A beta sheet offers a binder a shallow, chemically mixed surface: nonpolar side chains lie beside polar and charged ones, and covering the former can strip water from the latter. Such a site is presented by the iron donor protein CyaY from Vineibacter terrae, paired here with a helical minibinder of 64 residues.

Target sequence: MTWVDQPMTASFDVTATRLLDRFADRLEAALADVAEVDYEGGILNVALDGGGTYVINKHAPTQQVWVSSPQSGAWHFALDAKSGAWRDTRQGQDLVALLTRELAAATGIDVVLG

Starting binder: MSFYEKLIEILGPENEEYIESIYQLYQYFERKPGISADNPEVRKILLQWIEATKEAIEEEKKKQ

Folding the sequences together gives this model.
Amino acid sequence: MTWVDQPMTASFDVTATRLLDRFADRLEAALADVAEVDYEGGILNVALDGGGTYVINKHAPTQQVWVSSPQSGAWHFALDAKSGAWRDTRQGQDLVALLTRELAAATGIDVVLG
Amino acid sequence: MSFYEKLIEILGPENEEYIESIYQLYQYFERKPGISADNPEVRKILLQWIEATKEAIEEEKKKQ
Repeated sequence: MTWVDQPMTASFDVTATRLLDRFADRLEAALADVAEVDYEGGILNVALDGGGTYVINKHAPTQQVWVSSPQSGAWHFALDAKSGAWRDTRQGQDLVALLTRELAAATGIDVVLG
Repeated sequence: MSFYEKLIEILGPENEEYIESIYQLYQYFERKPGISADNPEVRKILLQWIEATKEAIEEEKKKQ
């Protein structure tokens, strides 16, 4: 890959790792009484005490963050370089907004992920 | 037949990076105490990821 073909920003792996590190820290703090949060090998697992498990992982082949939601199913989020937001590839929905909305509905807790 | 060999059958041996991504998720669940691919919720998650991976492979082919 030539210098012209490479982005001037941090790599996908670095950017996605920072995101998941932040999510893990915030979710562990906010959901301690209602979920078990496990973060290992780049896989973030949020098992809600009330039922249902979120799995969030880096997907290197597509350069996306993939989410399995017990409420809404599978999501694929790509980094939008203009906004810095992670947006799903089908409808452009924001990753932080999705998780915030669904976790509030499931737990009653407003988690700050952004 | 191992889970990895099943992924090769489903996804094709040429899609190694895609296969490795699912296999890492499978191995994650296998390492957790009291959890395995036989757990219904884990199975549902793995099937969702397999299906999403098939779609991603097809989308990549369309770009070529």

All structures and binding effects here are computed predictions, not experimental measurements. Each design is made from the best so far, called the baseline, and mutations always refer to the binder.

Problem: Binder Ile45, in helix 3, rests against target Thr53 and Val55. Is predicted binding lower or higher after I45Y?

Solution: Much lower. Tyr45 meets target Ser68 instead, and the binder shifts, losing contacts between its Glu41 and the target strand. The ring is probably too bulky for the space isoleucine fills.

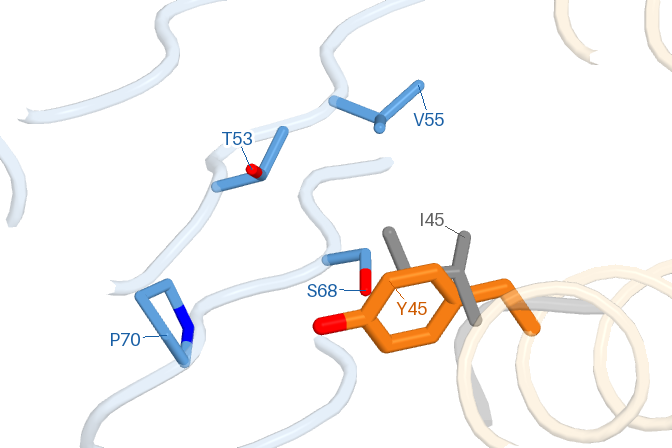
I45Y near target Thr53, Val55, Ser68 and Pro70, with the old side chain gray, the new one orange and target residues blue. Each close-up shows one of several predicted models, with close polar atoms joined by dashes; only those that persist from model to model count as bonds in the text.

Problem: Binder Lys6, in helix 1, has no lasting contact with the target. Would K6Q make a stronger or a weaker candidate?

Solution: Neither; it seems equivalent in the prediction. Gln6 also stays off the interface, which likely explains this, and the baseline stands.

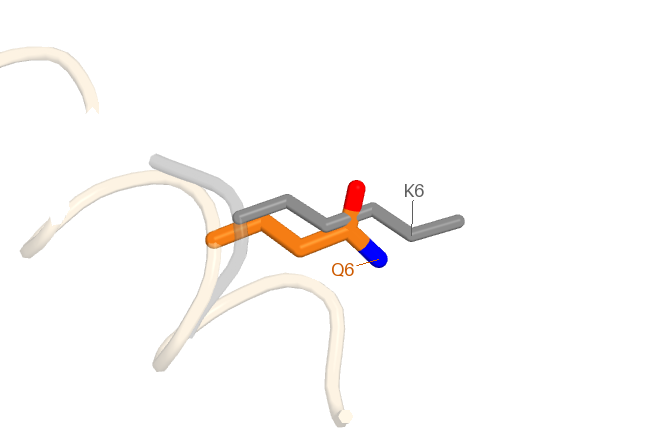
K6Q, with no target residue close enough to draw.

Problem: Binder Lys44, in helix 3, has no consistent target partner. Where does K44R land relative to the baseline?

Solution: Above it in predicted binding, so it becomes the baseline. Arg44 hydrogen-bonds to the target's Thr53 backbone and Ser68 and lies against Pro70. Its broad guanidinium group plausibly bridges polar sites that lysine does not engage.

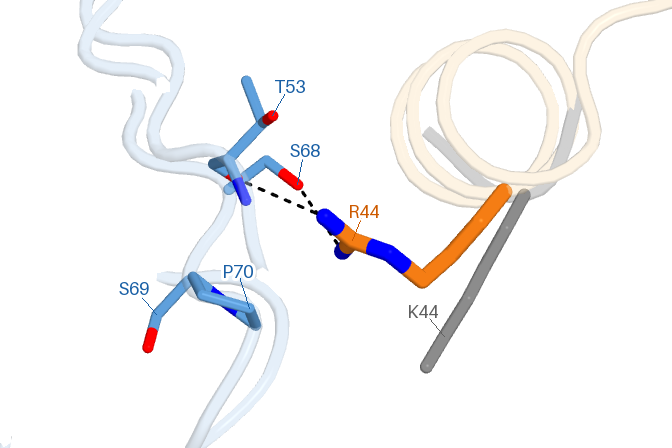
K44R with target Thr53, Ser68, Ser69 and Pro70.

Problem: Binder Arg44 holds those contacts, while its neighbor Ile45 covers target Thr53, Val55 and Ser68. What happens to affinity when R44Y+I45V is introduced?

Solution: Predicted affinity falls. Tyr44 trades arginine's contacts for a hydrogen bond to the backbone of target Ser69, and the shorter Val45 no longer reaches target Thr53. Either loss could be responsible.

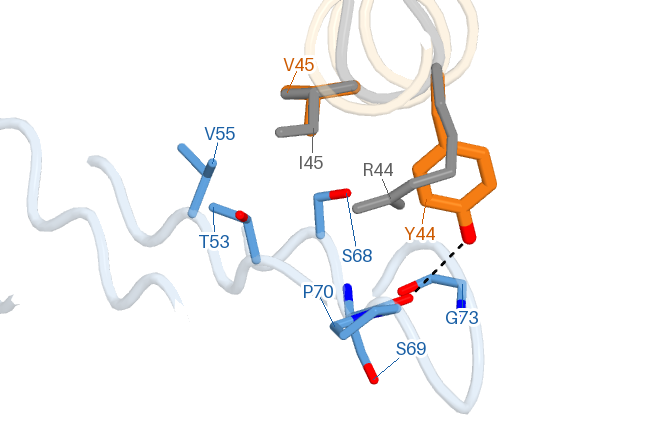
R44Y+I45V with target Thr53, Val55, Ser68, Ser69 and Pro70.

Problem: Binder Ala52, in helix 3, touches target Trp66 and His76. Evaluate the effect of A52W on affinity.

Solution: Computed affinity decreases. Trp52 additionally reaches target Val67, Ser68 and Ala74, but binder Arg44 loses target Pro70 and binder Gln48 loses target Gly73. The large ring may prop the helix away from that loop.

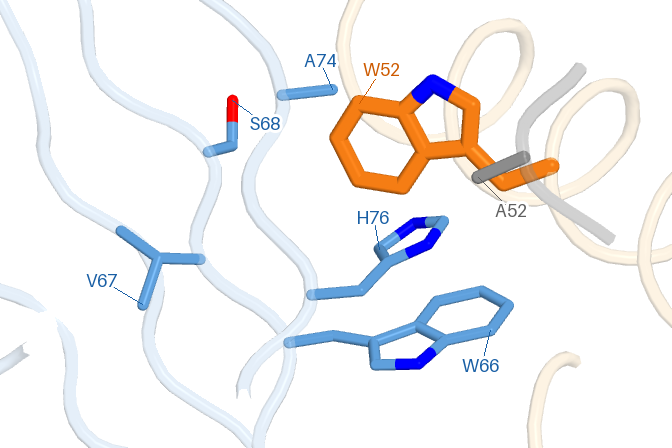
A52W with target Trp66, Val67, Ser68, Ala74 and His76.

Problem: Binder Arg31, in helix 2, only grazes target Glu40. Is binding lower or higher after R31I?

Solution: Lower, the prediction says. Ile31 finds no stable partner. Charges attract over a distance, so arginine may help near this acidic patch even with little direct contact.

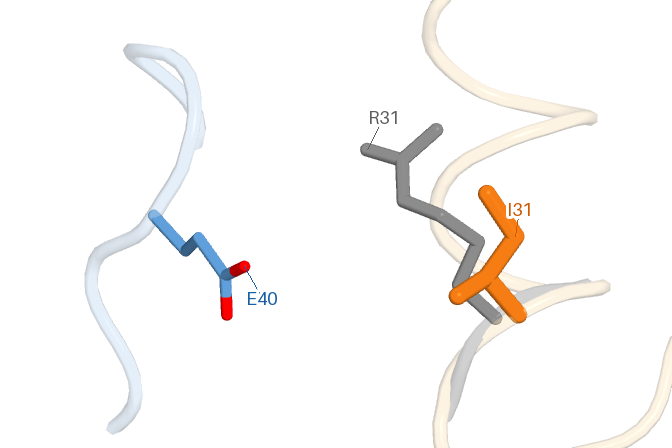
R31I with target Glu40.

Problem: Binder Glu30, also in helix 2, makes no persistent target contact. Would E30S be a stronger or a weaker candidate?

Solution: Neither; predicted binding seems equivalent. Ser30 is likewise unengaged, suggesting that this position contributes little, and Glu30 stays.

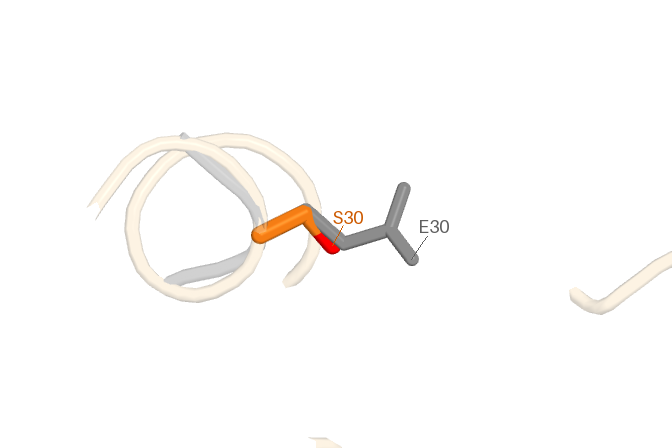
E30S, with no target residue near enough to show.

Problem: Binder Lys32, in the loop after helix 2, forms salt bridges with target Asp38 and Glu40, and binder Ile45 sits on target Thr53, Val55 and Ser68. Where does K32H+I45N land relative to the baseline?

Solution: Far below it in the prediction. The binder cannot be placed reliably, so its new contacts are unknown. Histidine is mostly uncharged and asparagine is polar, so lost charge pairing, lost nonpolar packing or both may be to blame.

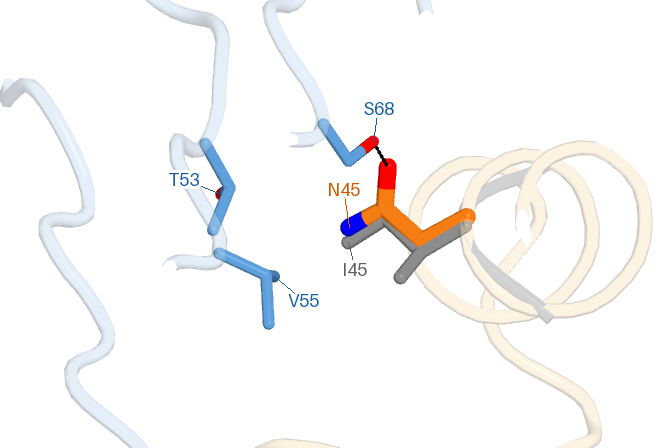
The I45N mutation with target Thr53, Val55 and Ser68.

Problem: Binder Phe29, in helix 2, lightly brushes target Asn45 and Val55. What happens to affinity with F29N?

Solution: Modelled affinity falls. Asn29 loses touch with the target, while binder Tyr28, Lys32 and Glu41 each give up a polar interaction. The phenyl ring may brace the surrounding interface.

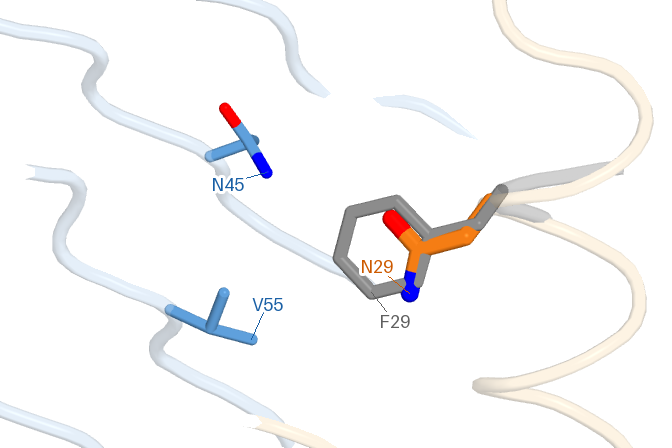
F29N with target Asn45 and Val55.

Problem: Binder Ser21, in helix 2, skims target Lys58 and His59, while binder Trp49, in helix 3, lies across target Val55, Asn57, Trp66 and Ser68. Evaluate the effect of S21A+W49Q on affinity.

Solution: Predicted affinity increases, and both mutations join K44R in the baseline. Ala21 nestles against target Pro61; Gln49 hydrogen-bonds to target Asn57 and still touches Trp66. Alanine's preference for helices or reduced bulk at position 49 could help, but their shares cannot be separated.

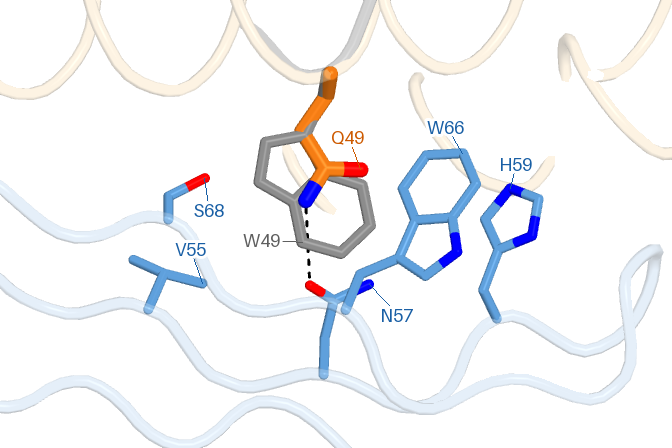
The W49Q mutation with target Val55, Asn57, His59, Trp66 and Ser68.

Problem: Binder Tyr18, in helix 2, leans on target His59 and Pro61. Is predicted binding lower or higher after Y18R?

Solution: Much lower. Arg18 keeps target Pro61 but loses His59. A flexible, charged chain is probably a poor substitute for an aromatic face against these rings.

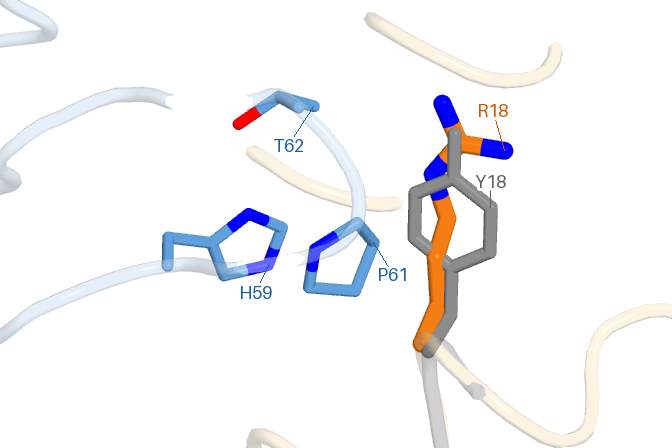
Y18R with target His59, Pro61 and Thr62.

Problem: Binder Glu41, in helix 3, touches target Gly52 and Thr53 and hydrogen-bonds to the latter's backbone. Would E41D be a stronger or a weaker candidate?

Solution: Neither; it seems equivalent as modelled, and Glu41 stays. Asp41 keeps both partners and bonds to the side chain of target Thr53, apparently a fair exchange.

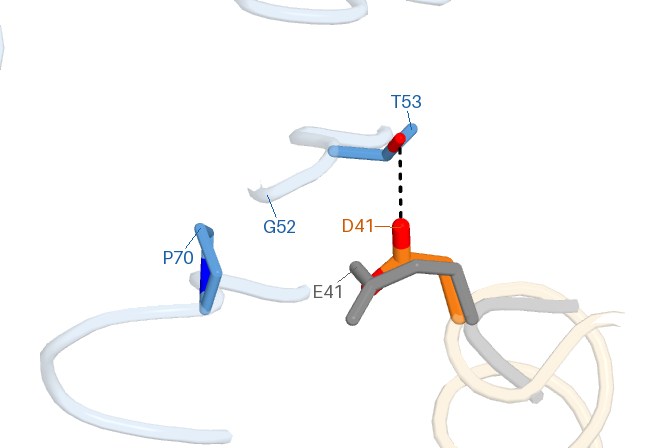
E41D with target Gly52, Thr53 and Pro70.

Problem: Binder Gln49 hydrogen-bonds to target Asn57 and rests on Trp66. Where does Q49M land relative to the baseline?

Solution: On par in predicted binding, so Gln49 remains. Met49 lies against target Trp66 and Ser68, and binder Arg44 regains a bond to that serine. The bond to target Asn57 thus appears replaceable by other contacts.

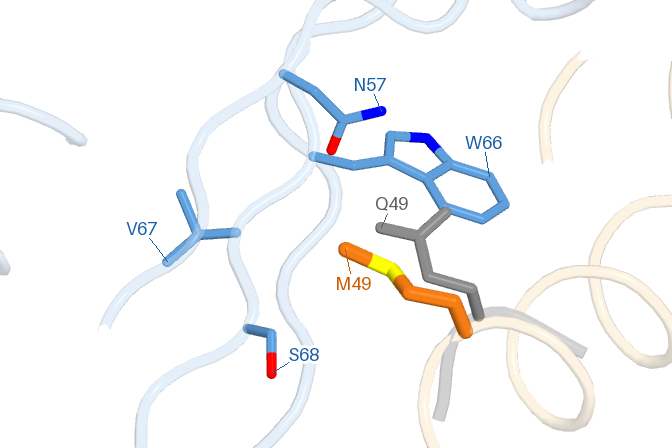
Q49M with target Asn57, Trp66, Val67 and Ser68.

Problem: Binder Ile45 still covers target Thr53, Val55 and Ser68, now with glutamine replacing tryptophan a helical turn away. What happens to affinity when I45Y is introduced into this baseline?

Solution: Predicted affinity falls sharply, and no dependable bound arrangement emerges. Tyrosine seems too large here even with a smaller neighbor.

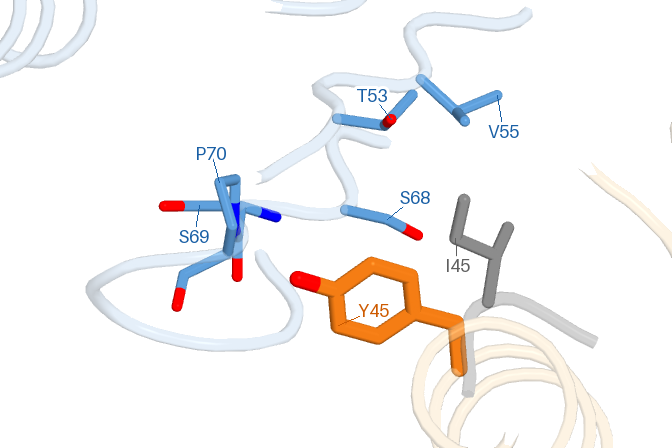
I45Y with target Thr53, Val55, Ser68, Ser69 and Pro70.

Problem: Binder Leu25, in helix 2, makes a nonpolar contact with target Ile43. Evaluate the effect of L25K on affinity.

Solution: Computed affinity decreases greatly. Lys25 still touches target Ile43 and bonds to Asn57, but binder Gln49 loses that asparagine and binder Tyr28 loses its bond to target Asn45. Partly burying a charge probably costs more than the new bond returns.

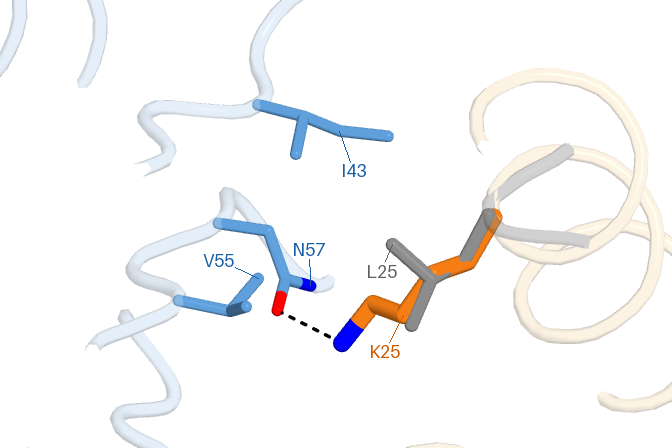
L25K with target Ile43, Val55 and Asn57.

Problem: Binder Ala21 touches target Pro61, and binder Glu41 engages target Gly52 and Thr53. Is predicted binding lower or higher after A21R+E41Q?

Solution: Lower. Arg21 reaches target His59 as well as Pro61, and Gln41 keeps the backbone bond, but binder Arg44 lets go of target Thr53 and Pro70. Added bulk at 21 or lost charge at 41 could be the cause.

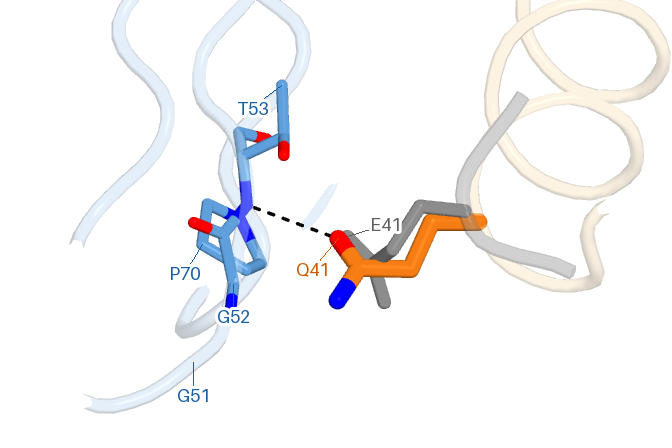
The E41Q mutation with target Gly51, Gly52, Thr53 and Pro70.

Problem: Binder Glu17, in helix 2, lies against target Pro61. Would E17R be a stronger or a weaker candidate?

Solution: Neither; the prediction suggests equivalence, and Glu17 stays. Arg17 touches the same proline, so charge seems to matter little here.

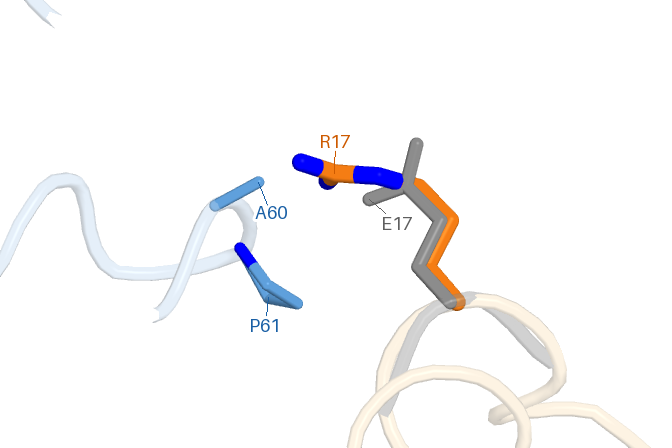
E17R with target Ala60 and Pro61.

Problem: Binder Ala52 sits against target Trp66 and His76. Where does A52S land relative to the baseline?

Solution: Above it in predicted binding, and the mutation is carried forward. Ser52 keeps both contacts and adds a hydrogen bond to target His76. Its hydroxyl likely gives the imidazole a partner without crowding it.

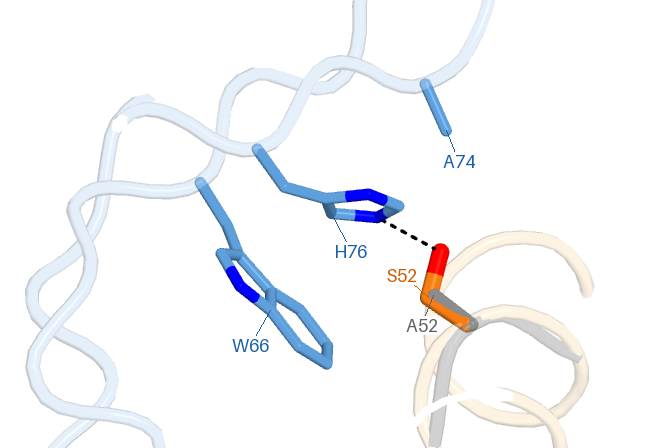
A52S with target Trp66, Ala74 and His76.

Problem: Binder Glu17 touches target Pro61, while binder Gln48, in helix 3, bonds to target Ser68 and touches Gly73. What happens to affinity with E17A+Q48L?

Solution: Predicted affinity holds steady, leaving the baseline unchanged. Ala17 retains the proline contact and Leu48 rests on target Ser68 and Gly73. Binder Gln49 now bonds to that serine, perhaps compensating for the lost bond.

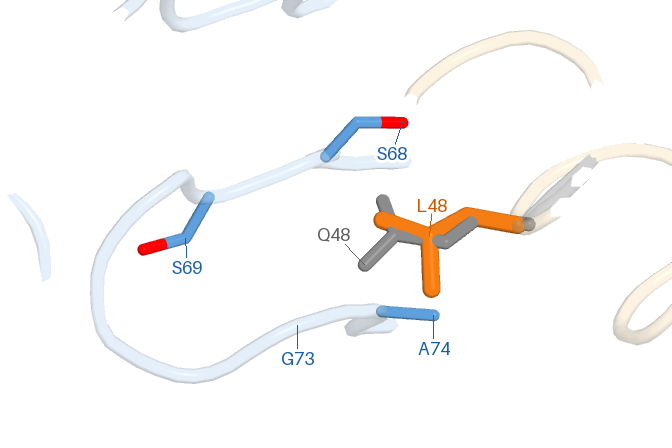
The Q48L mutation with target Ser68, Ser69, Gly73 and Ala74.

The best design is S21A+K44R+W49Q+A52S, which has a confidently modelled interface and is predicted to bind far better than the start.

Final binder: MSFYEKLIEILGPENEEYIEAIYQLYQYFERKPGISADNPEVRRILLQQIESTKEAIEEEKKKQ

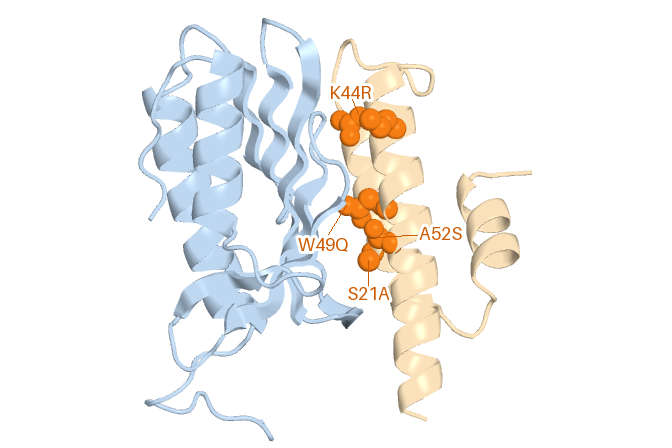
The final complex, with the target pale blue, the binder pale orange and side chains that differ from the start as orange spheres.

Against this target, the predictions favor medium-sized aliphatic side chains over the sheet, with binder Leu25 on target Ile43 and binder Ile45 on target Thr53 and Val55. They also favor aromatic rings in helix 2: Tyr18 against target His59 and Pro61, and Phe29 as a likely brace. Positive charge at binder positions 31 and 32 appears to suit the patch at target Asp38 and Glu40, though Lys32 is never changed alone. Binder Tyr28 contacts that patch too, and binder Glu55 pairs with target Arg90, but neither is tested.

Along helix 3, the predictions favor Arg44 to reach the target backbone and a small hydrogen-bonding residue at 52 beside target His76, with either glutamine or methionine at 49. Binder positions 6, 17 and 30 tolerate the changes tried, and 41 accepts either acid. The predictions argue against large rings at 45 and 52, positive charge at 18 and 25, and discarding residues such as Phe29 or Arg31 merely because their direct contacts look slight.